# Designing a minibinder against bacterial methionine aminopeptidase

This site on bacterial methionine aminopeptidase poses a problem of mixed chemistry. It is built mostly from loops, where tyrosines and prolines lie among charged side chains and exposed backbone, so a binder must cover nonpolar patches while accommodating their polar neighbours. All structures and binding effects described here are computed, and none is measured.

Target sequence: MVKTLRKTKHGIILKTPEEIARLRTAAATTMEILLRVAEEISSGITALDIDRITRSLCKEYGVKPAFLGYGGFPGAICVSVNEEVVHGLPTKKKVFKEGDIVSLDFGAVVDGWIGDVAVTVPVGKISETAQKLIDVTRESLYKGIEAAKAGGKLIDISRAIQKYVESHGFNVTRGYAGHGIGRSLHEEPQITNYVYKGYPDITLEPGMTFAIEPMVNEGTGKVKVKRDRWTVVTKDGKLSAHFEHDVAITEDGTIIMSAI

Starting binder, 92 residues: EESREAILDFFARYLDDDDRDLFERFLRAFARSSGNSQFMSFIRALINDPDVDDDTAAYMVFFQLRYRLDYDPDAGELRRALNRLMRRLFDR

Predicted structure:
Amino acid sequence: MVKTLRKTKHGIILKTPEEIARLRTAAATTMEILLRVAEEISSGITALDIDRITRSLCKEYGVKPAFLGYGGFPGAICVSVNEEVVHGLPTKKKVFKEGDIVSLDFGAVVDGWIGDVAVTVPVGKISETAQKLIDVTRESLYKGIEAAKAGGKLIDISRAIQKYVESHGFNVTRGYAGHGIGRSLHEEPQITNYVYKGYPDITLEPGMTFAIEPMVNEGTGKVKVKRDRWTVVTKDGKLSAHFEHDVAITEDGTIIMSAI
Amino acid sequence: EESREAILDFFARYLDDDDRDLFERFLRAFARSSGNSQFMSFIRALINDPDVDDDTAAYMVFFQLRYRLDYDPDAGELRRALNRLMRRLFDR
Repeated sequence: MVKTLRKTKHGIILKTPEEIARLRTAAATTMEILLRVAEEISSGITALDIDRITRSLCKEYGVKPAFLGYGGFPGAICVSVNEEVVHGLPTKKKVFKEGDIVSLDFGAVVDGWIGDVAVTVPVGKISETAQKLIDVTRESLYKGIEAAKAGGKLIDISRAIQKYVESHGFNVTRGYAGHGIGRSLHEEPQITNYVYKGYPDITLEPGMTFAIEPMVNEGTGKVKVKRDRWTVVTKDGKLSAHFEHDVAITEDGTIIMSAI
Repeated sequence: EESREAILDFFARYLDDDDRDLFERFLRAFARSSGNSQFMSFIRALINDPDVDDDTAAYMVFFQLRYRLDYDPDAGELRRALNRLMRRLFDR
């Protein structure tokens, strides 16, 4: 049990190698569950079905869904379809159909450590634009991870993501961000997918652990929250995709803790 | 200080007098404990982002504050106020 937390002057908790090993187990387990959930995506399946499958898998693995009850969220998994960016409610009314893209964002608590991962998957055959959006969003995540190096700057992550996304004719979602992660789902810092005026000068240090999560829109980066108070949609109704990995900054390089 | 006042001024239209006082006390305490925390810089960037309309920025900030308060046992009054504000925001 950790008795003393090491924090930077910006409030970022620095994990020990032992804590990173435990967080890596949590992140990998979380991704394993998410990928099994993703295999169930097909035409005719509802977002509520996905929530039920997610809860069943959490029980099978002996872990708790981290999102359930977090800030009052009513589901075990966020299911965001097409123009829905993030925080999509897993309702019975969301019936998947051919051509949809579905973003699944899932977190699990594994022995007190939290994993947080996301993927966007097609339902059957999708348009060329939808496929490009998925591919660019996924690759932008790895561009951000490549920039996440000990001795580098937090802003390098945001810049790398934004530059890659915009170079392919898409836009990053405004107002949402990756974050620190550990024993809490959300820890300092916030890691936007874009640079902004006044971005803090934070040097990346060994022991920092982040969820890096590009959210990329086909059209405008502008969004709005639906009347359900959770689901975020693109302002123009065009597609959005979301990918997320948990990473650890170490002396020997950056580990993608949620890679399996 | 200047950042805190700018944040308060942005949210003034969403807060009644009692909720404003509560929100100001929270921001002052938070800024004092964290200094120039990354979260405060993120809030400033959000409310000044031309690609985020004011109602959406307000929702995002209230939501972010709401779940941060889930870990503070002494923040029940502020949590309830934020829930009221988010509900009012969607009724507009």

The binder meets the target through helices 3, 4 and 5 and nearby loops. Each variant is made from, and compared with, the reference, meaning the best design so far. Edits always refer to binder residues.

## 1. P50E + D53Y

With P50E + D53Y, predicted binding is reduced. Loop residue 50 only grazes target K222 as either proline or glutamate. D53 forms a salt bridge with target K235, whereas tyrosine merely rests against that lysine. The lost charge pair is a plausible cause, though removing proline may also loosen the loop.

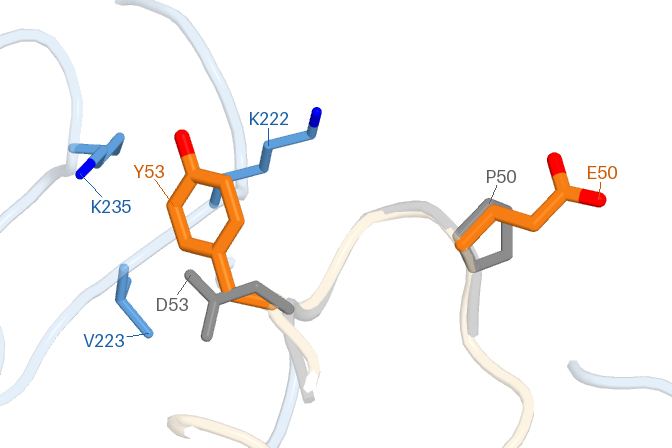
P50E and D53Y near target K222, V223 and K235, with old side chains in gray, new ones in orange and target residues in blue. The close-ups each come from a single predicted structure, whose polar contacts are dashed; the text goes by what most predictions agree on, which may be fewer bonds.

## 2. L46I + F90Y

L46I + F90Y ranks level with the reference. In helix 3, isoleucine largely withdraws from target G175, which leucine covers. In helix 5, tyrosine keeps the contact with target R229 but loses V225 and K226. This thinner packing appears tolerable.

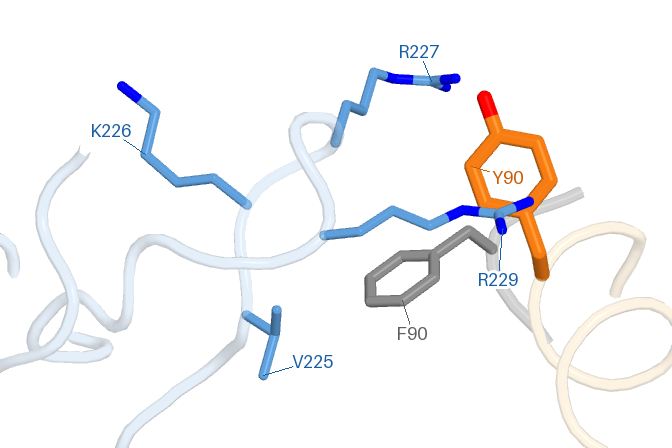
F90Y beside target V225, K226, R227 and R229.

## 3. F63Y + Y67P

Predicted binding is unchanged by F63Y + Y67P, both in helix 4. F63 lies against target H87 and W230; tyrosine hydrogen-bonds to H87 and trades W230 for Y176. Proline at 67 retains target Y70 but gives up H186. The new bond might offset the lost packing and proline's poor fit in a helix.

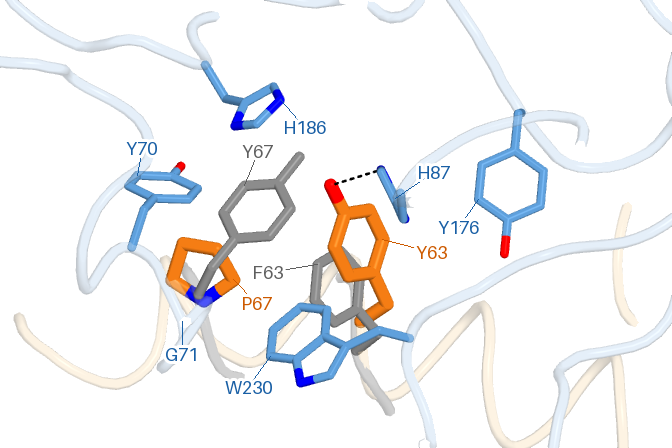
F63Y and Y67P among target Y70, H87, Y176, H186 and W230.

## 4. D49N + Y71W

The variant D49N + Y71W ranks worse. Loop residue D49 pairs with target R174, but neutral asparagine loses that salt bridge and only brushes Y194. Binder Y71 is marginal to the interface, and tryptophan finds no lasting partner there. The missing charge is the likelier explanation.

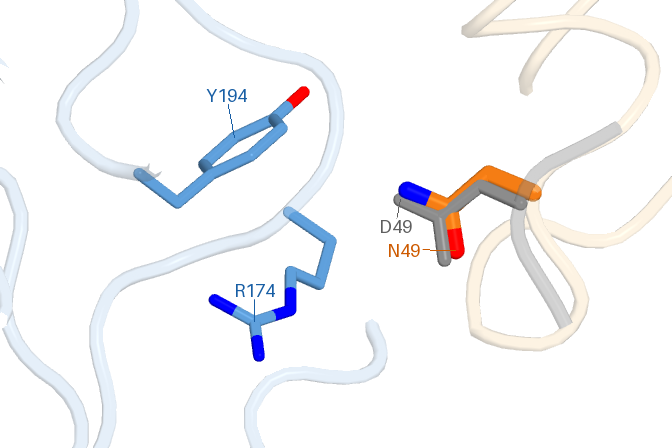
D49N with target R174 and Y194.

## 5. S41E + A45L

S41E + A45L, in helix 3, greatly reduces predicted binding. Glutamate loses serine's contact with target P200, while leucine still meets target Y196. Elsewhere, binder Q38 leaves target P200 and I202, and the bridge from binder D49 to R174 breaks, although binder Y71 gains a hydrogen bond to the backbone of target L185. These wider changes suggest that one or both larger side chains displace the helix.

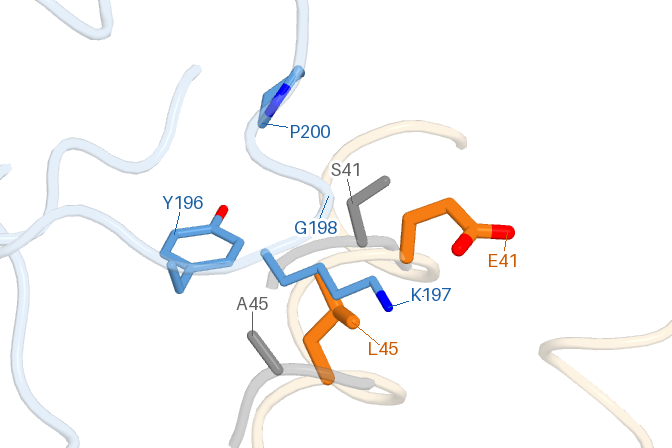
S41E and A45L beside target Y196, K197, G198 and P200.

## 6. F39D + D51G

F39D + D51G ranks below the reference. In helix 3, a ring lying against target Q190 becomes a carboxylate close to target E188, where repulsion is likely. Glycine in the loop gives up D51's salt bridge to target R174 and most of its contact with K222. Either loss could matter, and a new hydrogen bond from binder Q64 to Q190 does not make up the difference.

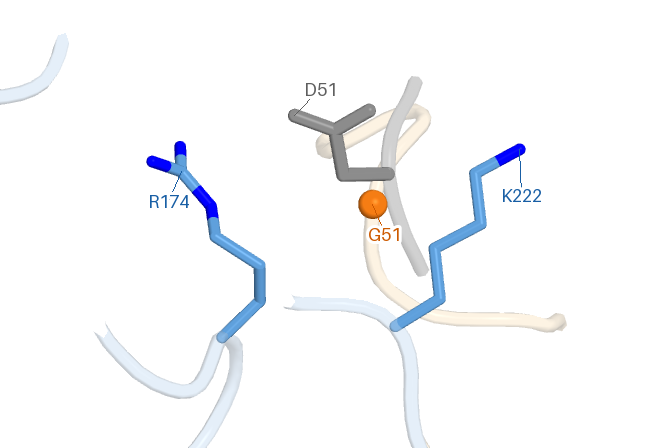
D51G near target R174 and K222.

## 7. D51A + D91R

D51A + D91R leaves predicted binding unchanged. Alanine still touches target R174 but has no salt bridge, and residue 91 in helix 5 has no stable partner before or after. The charge at 51 therefore seems dispensable, which points to F39D or glycine's flexibility as the problem in variant 6.

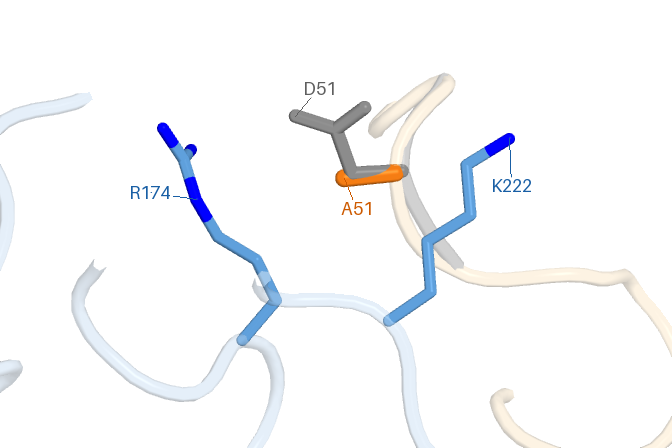
D51A near target R174 and K222.

## 8. F42E + N83W

F42E + N83W ranks far worse. F42, in helix 3, sits against target A177, Q190 and T192, while N83 in helix 5 only skims target R229. The variant cannot be placed reliably on the target, so its contacts are unknown. Putting a charge in place of a well-packed ring is the likelier cause, but the bulky tryptophan may contribute.

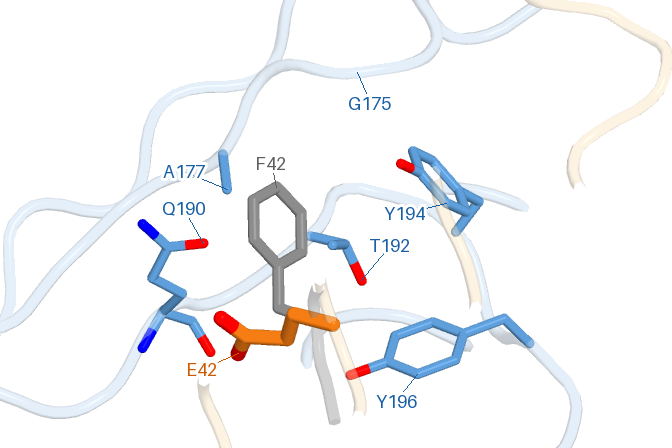
F42E among target G175, A177, Q190, T192, Y194 and Y196.

## 9. Q38M + R68V

For Q38M + R68V, predicted binding is about the same. Methionine in helix 3 loses glutamine's hydrogen bond to the backbone of target Q190, keeps P189, P200 and I202, and adds H10, I12 and E188. The backbone of binder F39 now bonds to Q190. In helix 4, valine drops R68's salt bridge to target E188, so gains and losses may cancel.

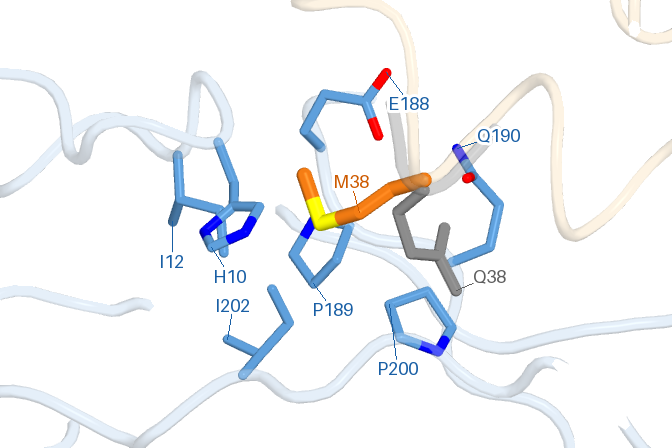
Q38M among target H10, I12, E188, P189, Q190, P200 and I202.

## 10. D51W + M60L

D51W + M60L ranks neither better nor worse. Tryptophan spreads over target R174, T220, G221 and K222, again suggesting that 51 can do without its salt bridge. In helix 4, leucine preserves methionine's contacts with target G175 and Y176.

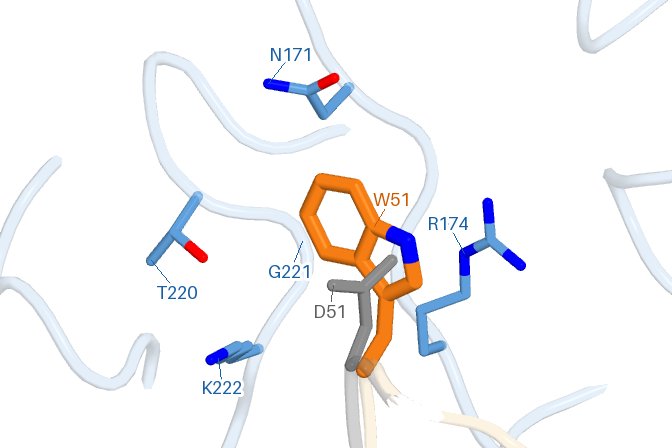
D51W beside target R174, T220, G221 and K222.

## 11. Y59F + F90W

With Y59F + F90W, predicted binding holds steady. Without its hydroxyl, residue 59 in helix 4 loses its hydrogen bond to the backbone of target R229, and it also leaves V225. Tryptophan at 90 keeps only R229, and binder M60 slips off target G175. The contacts do not explain why these losses are tolerated.

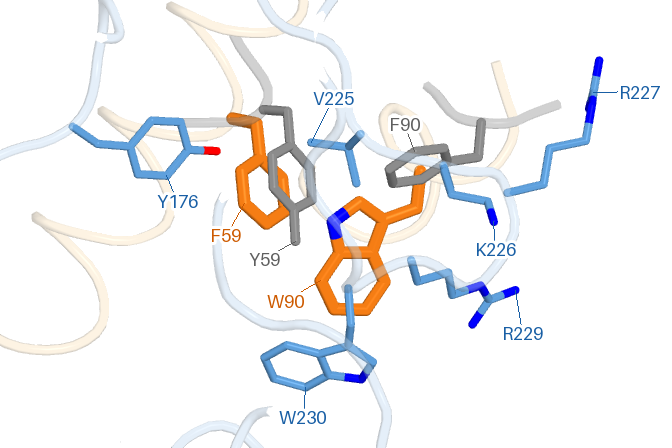
Y59F and F90W near target Y176, V225, K226, R229 and W230.

## 12. Q38L + Y67H

Q38L + Y67H improves predicted binding and becomes the reference. Leucine gives up the bond to target Q190 and nestles among H10, I12, E188, P189, P200 and I202, a partly nonpolar patch that plausibly suits it. Histidine at 67 loses target H186 but stays against Y70 and adds a hydrogen bond to it.

Methionine reaches the same patch in variant 9 without a net gain. The difference could lie in leucine's shape, the retained R68 or the new histidine.

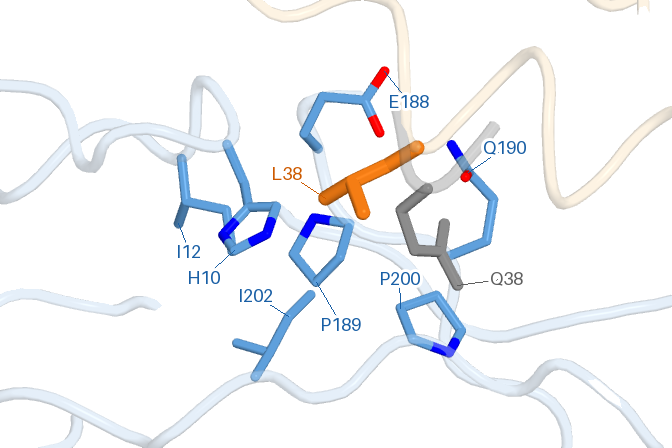
Q38L among target H10, I12, E188, P189, Q190, P200 and I202.

## 13. M60V + F63Q

M60V + F63Q ranks better and is carried forward, along with Q38L + Y67H, as the new reference. Valine maintains methionine's contact with target Y176 using a shorter, less flexible side chain. F63, which by now lies against target Y70 and W230, becomes a glutamine that scarcely reaches W230. The contacts do not account for the gain, though smaller side chains might let helix 4 settle more comfortably.

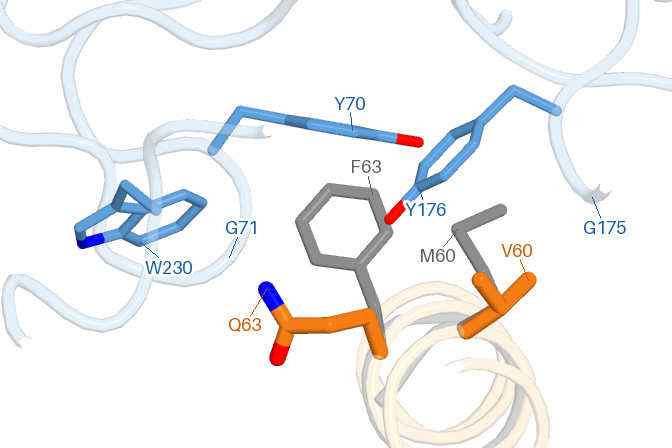
M60V and F63Q near target Y70, G175, Y176 and W230.

## 14. D53E + F90Y

Predicted binding is reduced by D53E + F90Y. Glutamate keeps the salt bridge to target K235, while tyrosine again loses V225 and retains R229. Because F90Y is tolerated in variant 2, the longer acid at 53 may be responsible, but the reference has changed since then and V225 may now matter more.

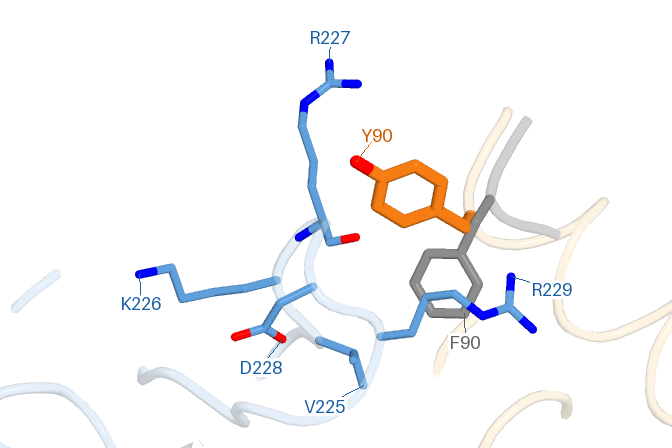
F90Y beside target V225, K226, R227, D228 and R229.

## 15. A45K + D51E

A45K + D51E ranks worse. Lysine stays against target Y196 and adds a hydrogen bond to the backbone of K197, and binder D70 bonds to the backbone of target G71. Glutamate at 51 touches R174 but loses the salt bridge. Since that loss is tolerated in variants 7 and 10, crowding at 45 is the stronger suspect, consistent with variant 5.

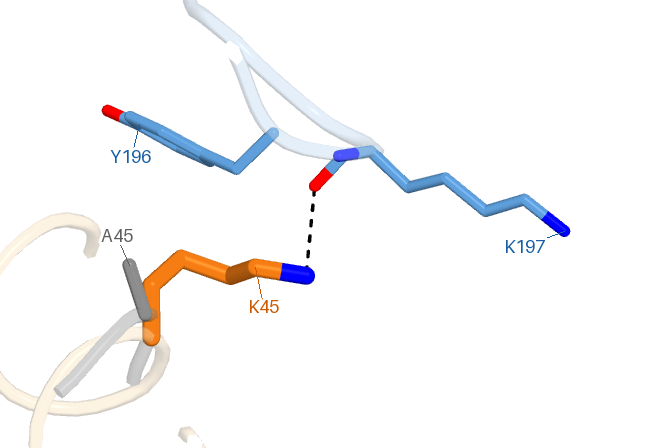
A45K beside target Y196 and K197.

## The final design

The best design is variant 13, carrying Q38L + M60V + F63Q + Y67H. It ranks far better than the start, and its interface is predicted with confidence.

Final sequence: EESREAILDFFARYLDDDDRDLFERFLRAFARSSGNSLFMSFIRALINDPDVDDDTAAYVVFQQLRHRLDYDPDAGELRRALNRLMRRLFDR

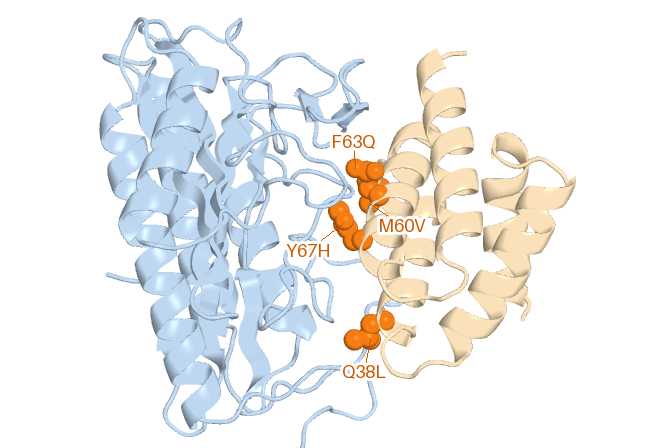
The final complex, with the target in pale blue, the binder in pale orange and side chains that differ from the start as orange spheres.

## What this target wants

Because every variant pairs two edits, preferences at single positions are inferences. On binder helix 3, the predictions favor leucine at 38 in the patch around target I12, P189 and I202, phenylalanine at 42 against A177, Q190 and T192, and a small residue at 45 facing Y196. In the following loop they favor aspartates at 49 and 53, paired with target R174 and K235, while 51 accepts alanine or tryptophan.

On helix 4, they favor valine at 60 against target Y176 together with glutamine at 63, and histidine at 67 beside Y70. The final design also keeps binder R68 paired with target E188, T56 bonded to the backbone of V223, and Y59 and F90 against V225 and R229.

The changes to avoid, as far as the predictions show, are acids at binder positions 39, 41 and 42, larger side chains at 45, and replacement of D49 or D53.